Engineer: The target is the VapC ribonuclease Mb0625 from Mycobacterium bovis. Its site is largely helical, a hydrophobic patch bordered by acidic residues.

Target sequence: MIVDTSAIIAILRDEDDAAAYADALANADVRRLSAASYLECGIVLDSQRDPVISRALDELIEEAEFVVEPVTERQARLARAAYADFGRGSGHPAGLNFGDCLSYALAIDRREPLLWKGNDFGHTGVQRALDRR

Starting minibinder: GILTIKDVVKRAKELFEEIVKNGYSIEEYDKKFKELYEKVAKESKGQKDHRAALLMAQILAKKYRKIYEEILKQ

Predicted starting complex, target first:
Amino acid sequence: MIVDTSAIIAILRDEDDAAAYADALANADVRRLSAASYLECGIVLDSQRDPVISRALDELIEEAEFVVEPVTERQARLARAAYADFGRGSGHPAGLNFGDCLSYALAIDRREPLLWKGNDFGHTGVQRALDRR
Amino acid sequence: GILTIKDVVKRAKELFEEIVKNGYSIEEYDKKFKELYEKVAKESKGQKDHRAALLMAQILAKKYRKIYEEILKQ
């Protein structure tokens, strides 16, 4: 399972659907996170200036054994193509931003489902982890 | 908050070691890990990392359950 930044933030900010993302993460055999998504999580959560949340991110990644995946050239090429097809300003309803494209690229490169909050990736044809019932 | 993710990890490990030592049934395993989850929920209520603590308890209950099922088959 590839985990997008949006799912981790939903859990650590206790957003409305946090329990659904938590359940999906807990049931996964492997939890993979792009190094780019890890950095994005850190930037977003550390901007709160709350050491409890910043520590929780570090401890969660370590103790839940998230596999932090390097961004490879292949993934960068896939992400570039994804932005052309689905990016903001492309006219496509997905409207992916920079970080979204790298989560998408990792999911395609690994051929694994993606866990995300919201609707954007649903328009891309990527396999959705939450559709596993 | 006074209950960290590392605290949850320590409690879950200690509970699992107790379960293995005493040879509890899988049904008692589920009861004891449900009780741990409920204690984590109560003690972490109002903490900024409340959901992360609950997630960690849930992950560990599932991880250890797979291990314990293999132990019980032997």

Analyst: Every structure and outcome here is predicted rather than measured. The binder's third helix lies across target I11, A22, L25 and A26, the loop before it meets target V52, and its first helix rests against target E59 and E63.

Engineer: Is the binder's K48→R variant stronger or weaker than the starting design?

Analyst: Neither, it is predicted to be about on par. This loop residue still touches target V52 and I53 and adds a salt bridge to target D50, but the first helix loses backbone hydrogen bonds to target E59. K48 stays.

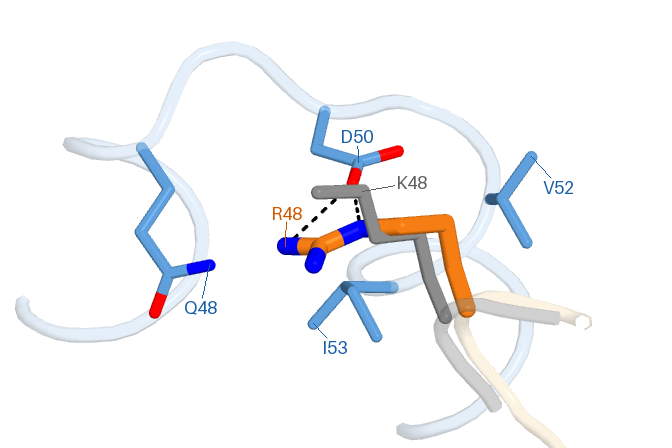
K48→R near target D50, V52 and I53, with the old side chain gray, the new one orange and target residues blue. In every panel, a dashed line is a polar contact in that particular model; the discussion ignores those that don't recur across predictions.

Engineer: Is Q58→K likely to make the binder stickier?

Analyst: No, it is predicted to be less sticky, so Q58 stays. On the third helix, a hydrogen bond to target D23 becomes a salt bridge. Binder R51 loses packing against target I11 and D14, which may outweigh that.

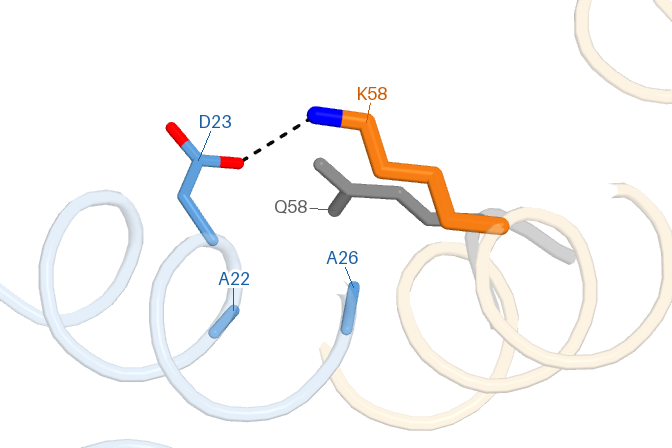
Q58→K near target D23 and A26.

Engineer: Is it true that D49→N would leave binding unaffected?

Analyst: No, predicted binding drops sharply, and the edit is set aside. The loop aspartate touches target V52 and A56. With asparagine, the binder has no reliable placement, so contacts cannot explain the loss.

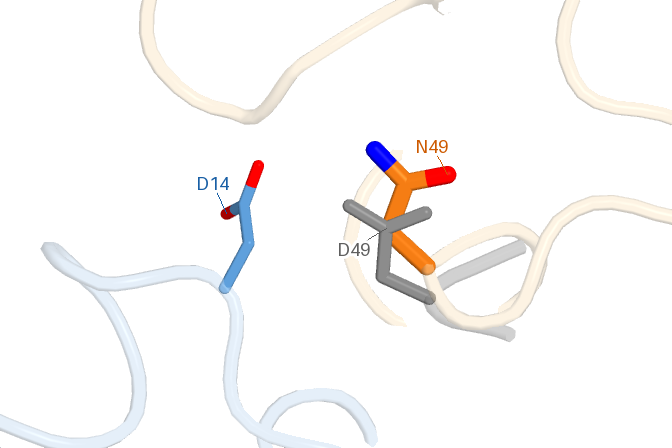
D49→N near target D14, with the old binder laid onto the new pose.

Engineer: Rate Q58→N: helps, hurts, or neutral?

Analyst: Neutral in the prediction, so Q58 remains. The shorter amide still meets target A26 but gives up the hydrogen bond to target D23, suggesting that bond is dispensable.

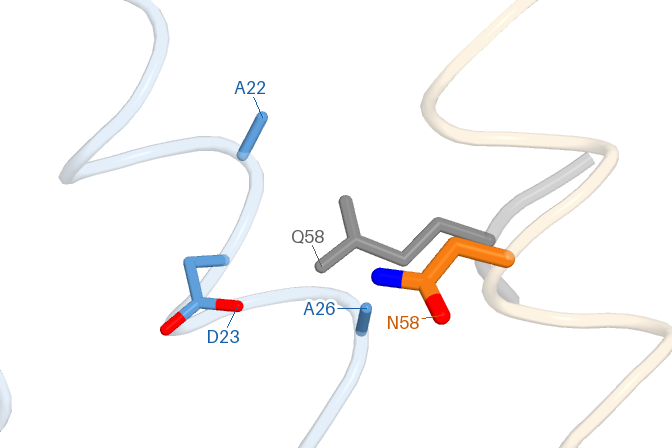
Q58→N near target D23 and A26.

Engineer: Is R51→M/Q58→E/L60→A/K62→N stronger or weaker than the running best?

Analyst: Slightly stronger, as predicted, and it becomes the running best. Along the third helix, M51 trades a salt bridge with target D14 for nonpolar contact with target A19 and A22. N62 keeps a hydrogen bond to target N27 and adds one to the backbone of target A26. E58 brings like charge near target D23, and binder position 60 makes no lasting contact. No single edit can take the credit.

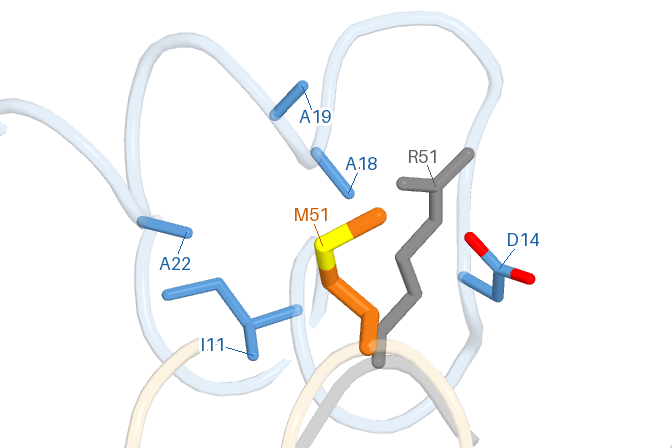
R51→M near target I11, D14, A19 and A22.

Engineer: Is G1→N likely to make it stickier?

Analyst: No, binding is expected to be unchanged, so G1 stays. Neither terminal residue holds the target, although binder M51 slips off target I11 and A22.

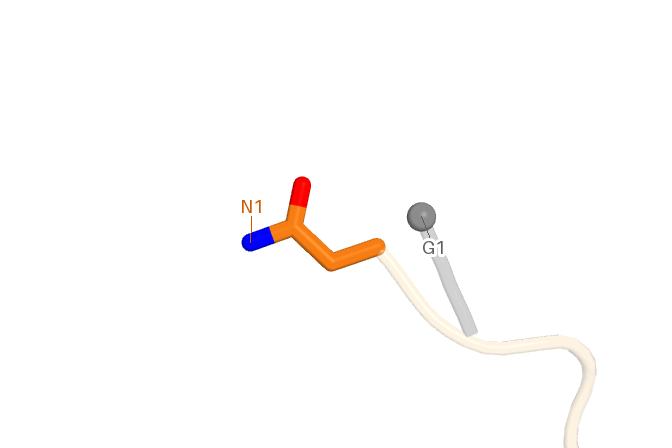
G1→N, with no target residue close enough to draw.

Engineer: Would K32→L/D49→N/E69→I leave binding unaffected?

Analyst: No, computed binding rises slightly, and all are kept. Binder positions 32 and 69, on the second and third helices, make no steady contact. N49 retains target V52 but leaves target A56. The contacts don't explain the gain, or why N49 is tolerated in this setting.

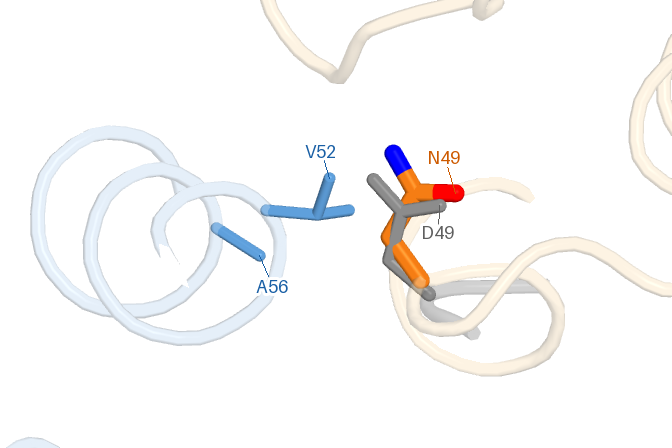
D49→N near target V52 and A56.

Engineer: Does L55→V help, hurt, or do neither?

Analyst: It helps slightly in the prediction and is carried forward. From the third helix, leucine reaches target I11, A22, L25, A26 and L60, whereas valine touches only A22. Binder N62 regains its hydrogen bond to target N27, so perhaps less bulk lets the helix settle better.

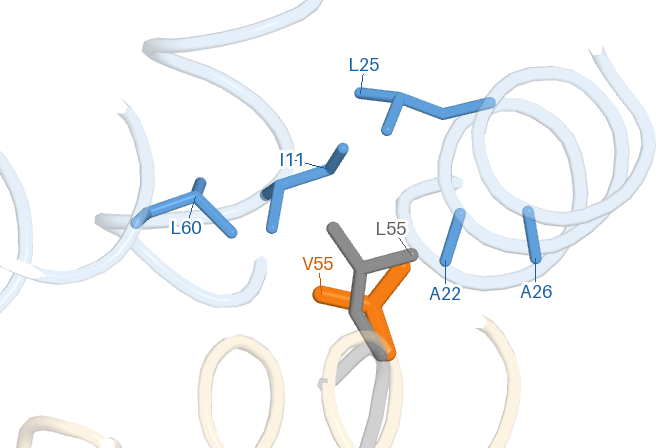
L55→V near target I11, A22, L25 and L60.

Engineer: On this background, is K48→R stronger or weaker?

Analyst: Neither, it is modelled about level with the running best, so K48 stays. Arginine again pairs with target D50, but now leaves target V52, possibly an even trade.

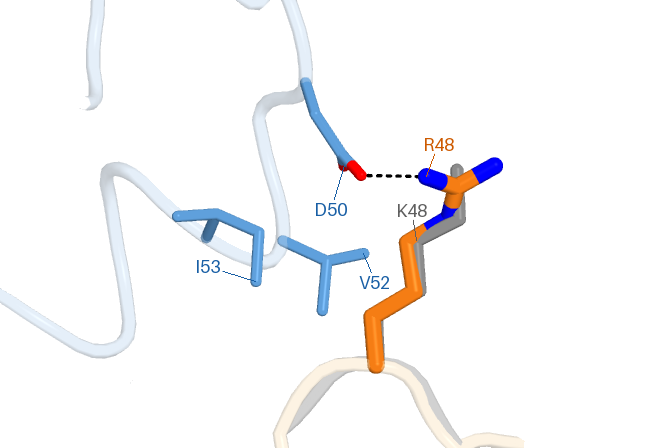
K48→R near target D50, V52 and I53.

Engineer: Is M51→A likely to make the binder stickier?

Analyst: No, the prediction is less sticky, so M51 stays. Alanine keeps target I11 and D14 but no longer reaches target A18, and binder I59 loses target R31 and A64. Methionine's length probably fills this patch better.

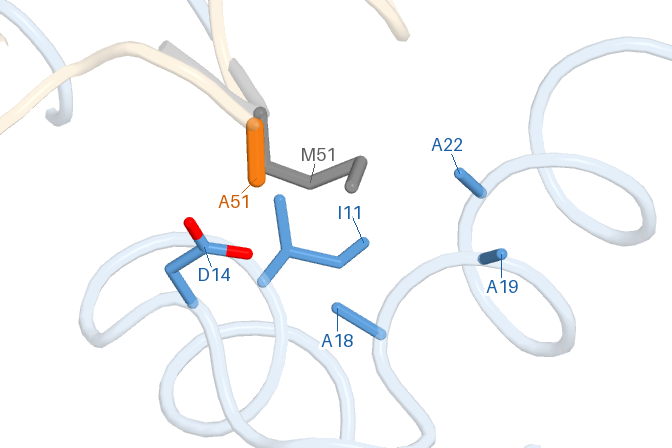
M51→A near target I11, D14 and A18.

Engineer: Is it true that K48→R/M56→T/E58→F would leave binding unaffected?

Analyst: No, predicted binding falls steeply, and none is kept. In the running best, third-helix M56 lies against target E63 and A64, and E58 against target A26. The variant's placement is too uncertain to read contacts. Since K48→R alone looks neutral, suspicion falls on the other edits.

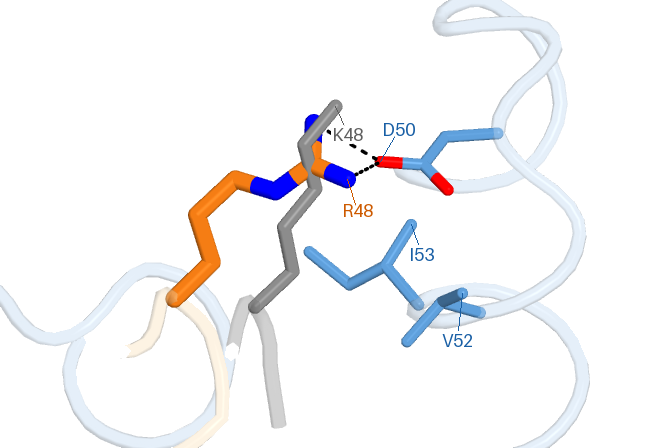
K48→R near target D50, V52 and I53.

Engineer: Rate A52→W: helps, hurts, or neutral?

Analyst: It hurts predicted binding, so A52 stays. This third-helix alanine only grazes target I11, L12 and A56. Tryptophan extends to target L45, L57 and L60 and hydrogen-bonds to the backbone of target I8. However, binder I2 and N49 lose target V52, suggesting the ring props its neighbours away.

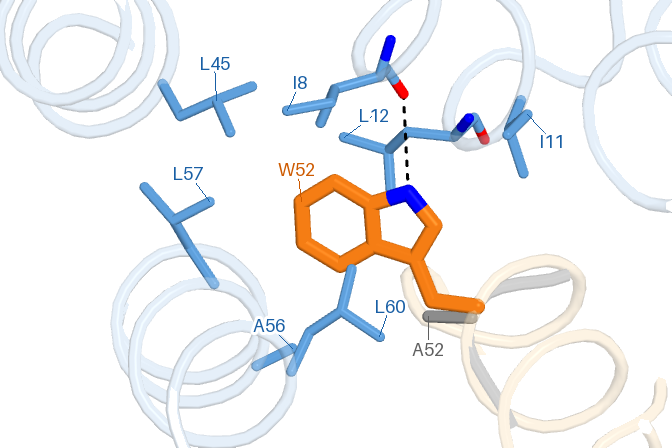
A52→W near target I8, I11, L12, L45 and L57.

Engineer: Is M56→V stronger or weaker than the running best?

Analyst: Much weaker, by prediction, so M56 stays. Valine keeps target E63 but loses target A64, and binder I5 loses target A56 and its backbone hydrogen bond to target E59. A short, branched side chain seems a poor substitute for flexible methionine.

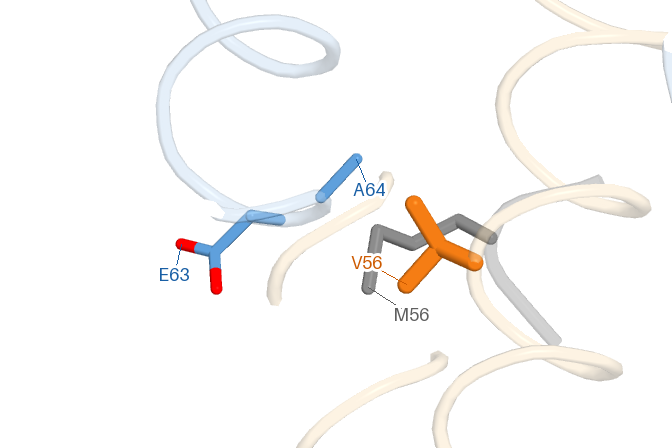
M56→V near target E63 and A64.

Engineer: Is V9→A likely to make it stickier?

Analyst: Yes, slightly stickier as modelled, making this design the running best. Both side chains touch target E63 from the first helix, while binder I5 loses target L60 and E63. These contacts don't account for the gain.

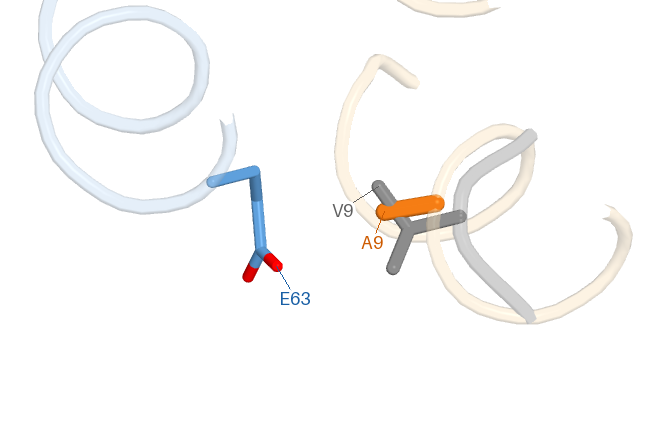
V9→A near target E63.

Engineer: Would A9→V/M51→K/N62→K leave binding unaffected?

Analyst: No, computed binding drops sharply, and the edits are discarded. V9 still touches target E63. K51 forms a salt bridge with target D14 but leaves target I11, and K62 pairs with target D23 but loses the hydrogen bond to the backbone of target A26. The charge pairs may not repay those losses, though no edit is isolated here.

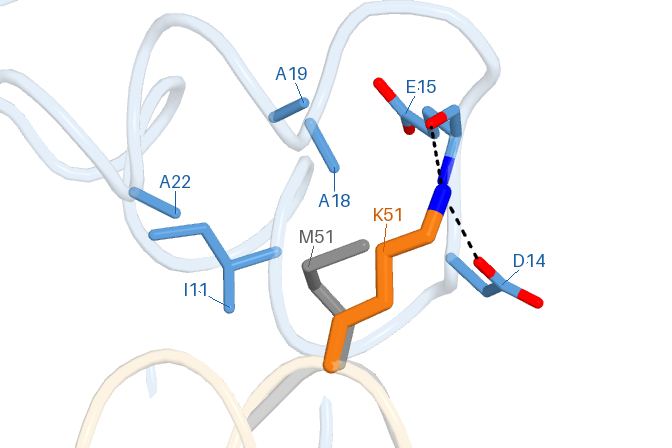
M51→K near target I11, D14, E15 and A18.

Engineer: How does M51→K/M56→I/N62→K rate?

Analyst: It is predicted to hurt greatly, so the running best stands. K51 pairs with target D14 while keeping target I11, and I56 retains target E63 and A64. K62 again lacks the bond to the backbone of target A26, and binder K48 leaves target V52 and I53. The lysines, the branched isoleucine or both could be responsible.

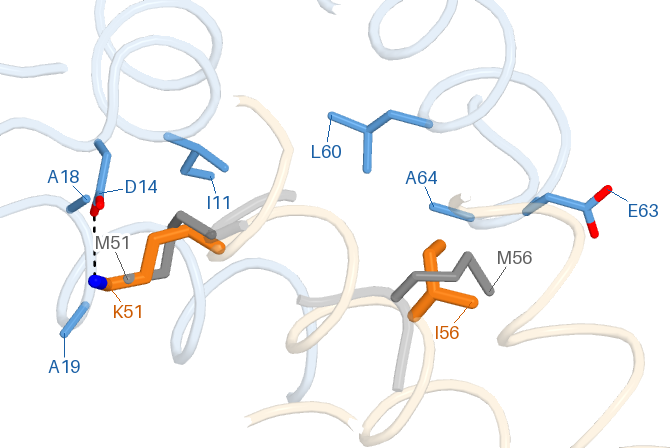
M51→K/M56→I near target I11, D14, E63 and A64.

Engineer: Is V55→F stronger or weaker than the running best?

Analyst: Far weaker in the prediction, so V55 stays. Valine here touches target I11 and A22, and the ring adds target L25, A26, L60 and F66. Yet binder I59 loses target R31, and binder K6 loses packing with target E59. As with leucine, bulk may hinder the helix's seating.

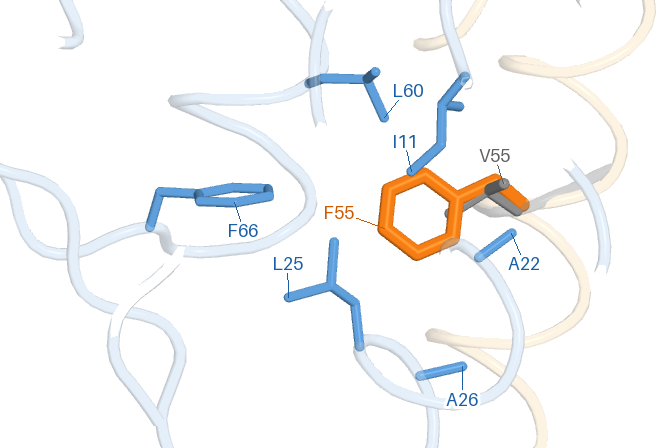
V55→F near target I11, A22, L25 and F66.

Engineer: Is E58→I likely to make the binder stickier?

Analyst: No, it is expected to be less sticky, so E58 stays. Isoleucine keeps target A26 and removes the like charge beside target D23, while binder I2 loses target V52. This spot may prefer a polar side chain, though the contacts don't settle it.

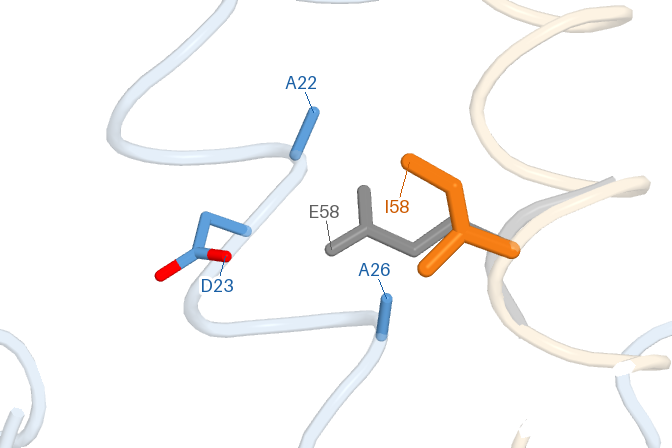
E58→I near target D23 and A26.

Engineer: Which design is best overall?

Analyst: The one carrying V9→A/K32→L/D49→N/R51→M/L55→V/Q58→E/L60→A/K62→N/E69→I. Its small steps add up to far better predicted binding than the start, with a confidently modelled interface.

Final sequence: GILTIKDVAKRAKELFEEIVKNGYSIEEYDKLFKELYEKVAKESKGQKNHMAALVMAEIAANKYRKIYIEILKQ

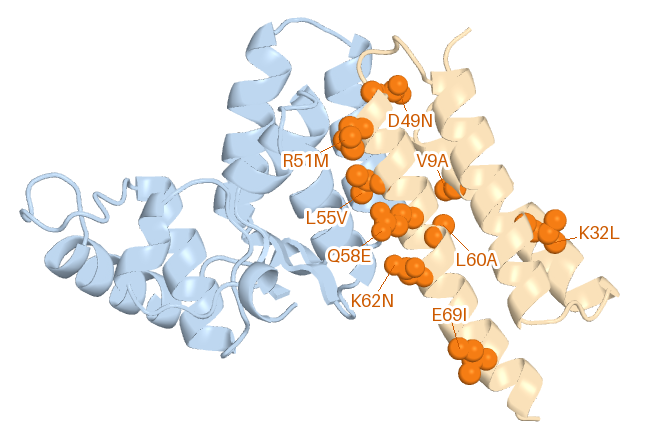
The final complex, with the target pale blue, the binder pale orange and side chains that differ from the start as orange spheres.

Engineer: What does this target want from a binder?

Analyst: The predictions favor a third helix with closely sized nonpolar side chains: methionine at 51 and 56, alanine at 52 and valine at 55. Glutamine, asparagine or glutamate appears acceptable at 58, unlike lysine or isoleucine. N62 hydrogen-bonds to target A26 and N27, though its contribution is never isolated.

Binder I59 adds packing, and binder K63 and K66 pair with target E65 and D29, but none of these is varied. The binder's I5, K6 and small A9 line target E59 and E63, while lysine or arginine serves at loop position 48.

The predictions argue against aromatic bulk at binder 52 or 55, shortening 51, branching near the backbone at 56, and lysines together at 51 and 62. Despite the site's acidic border, they favor a good fit over simply adding salt bridges or contacts.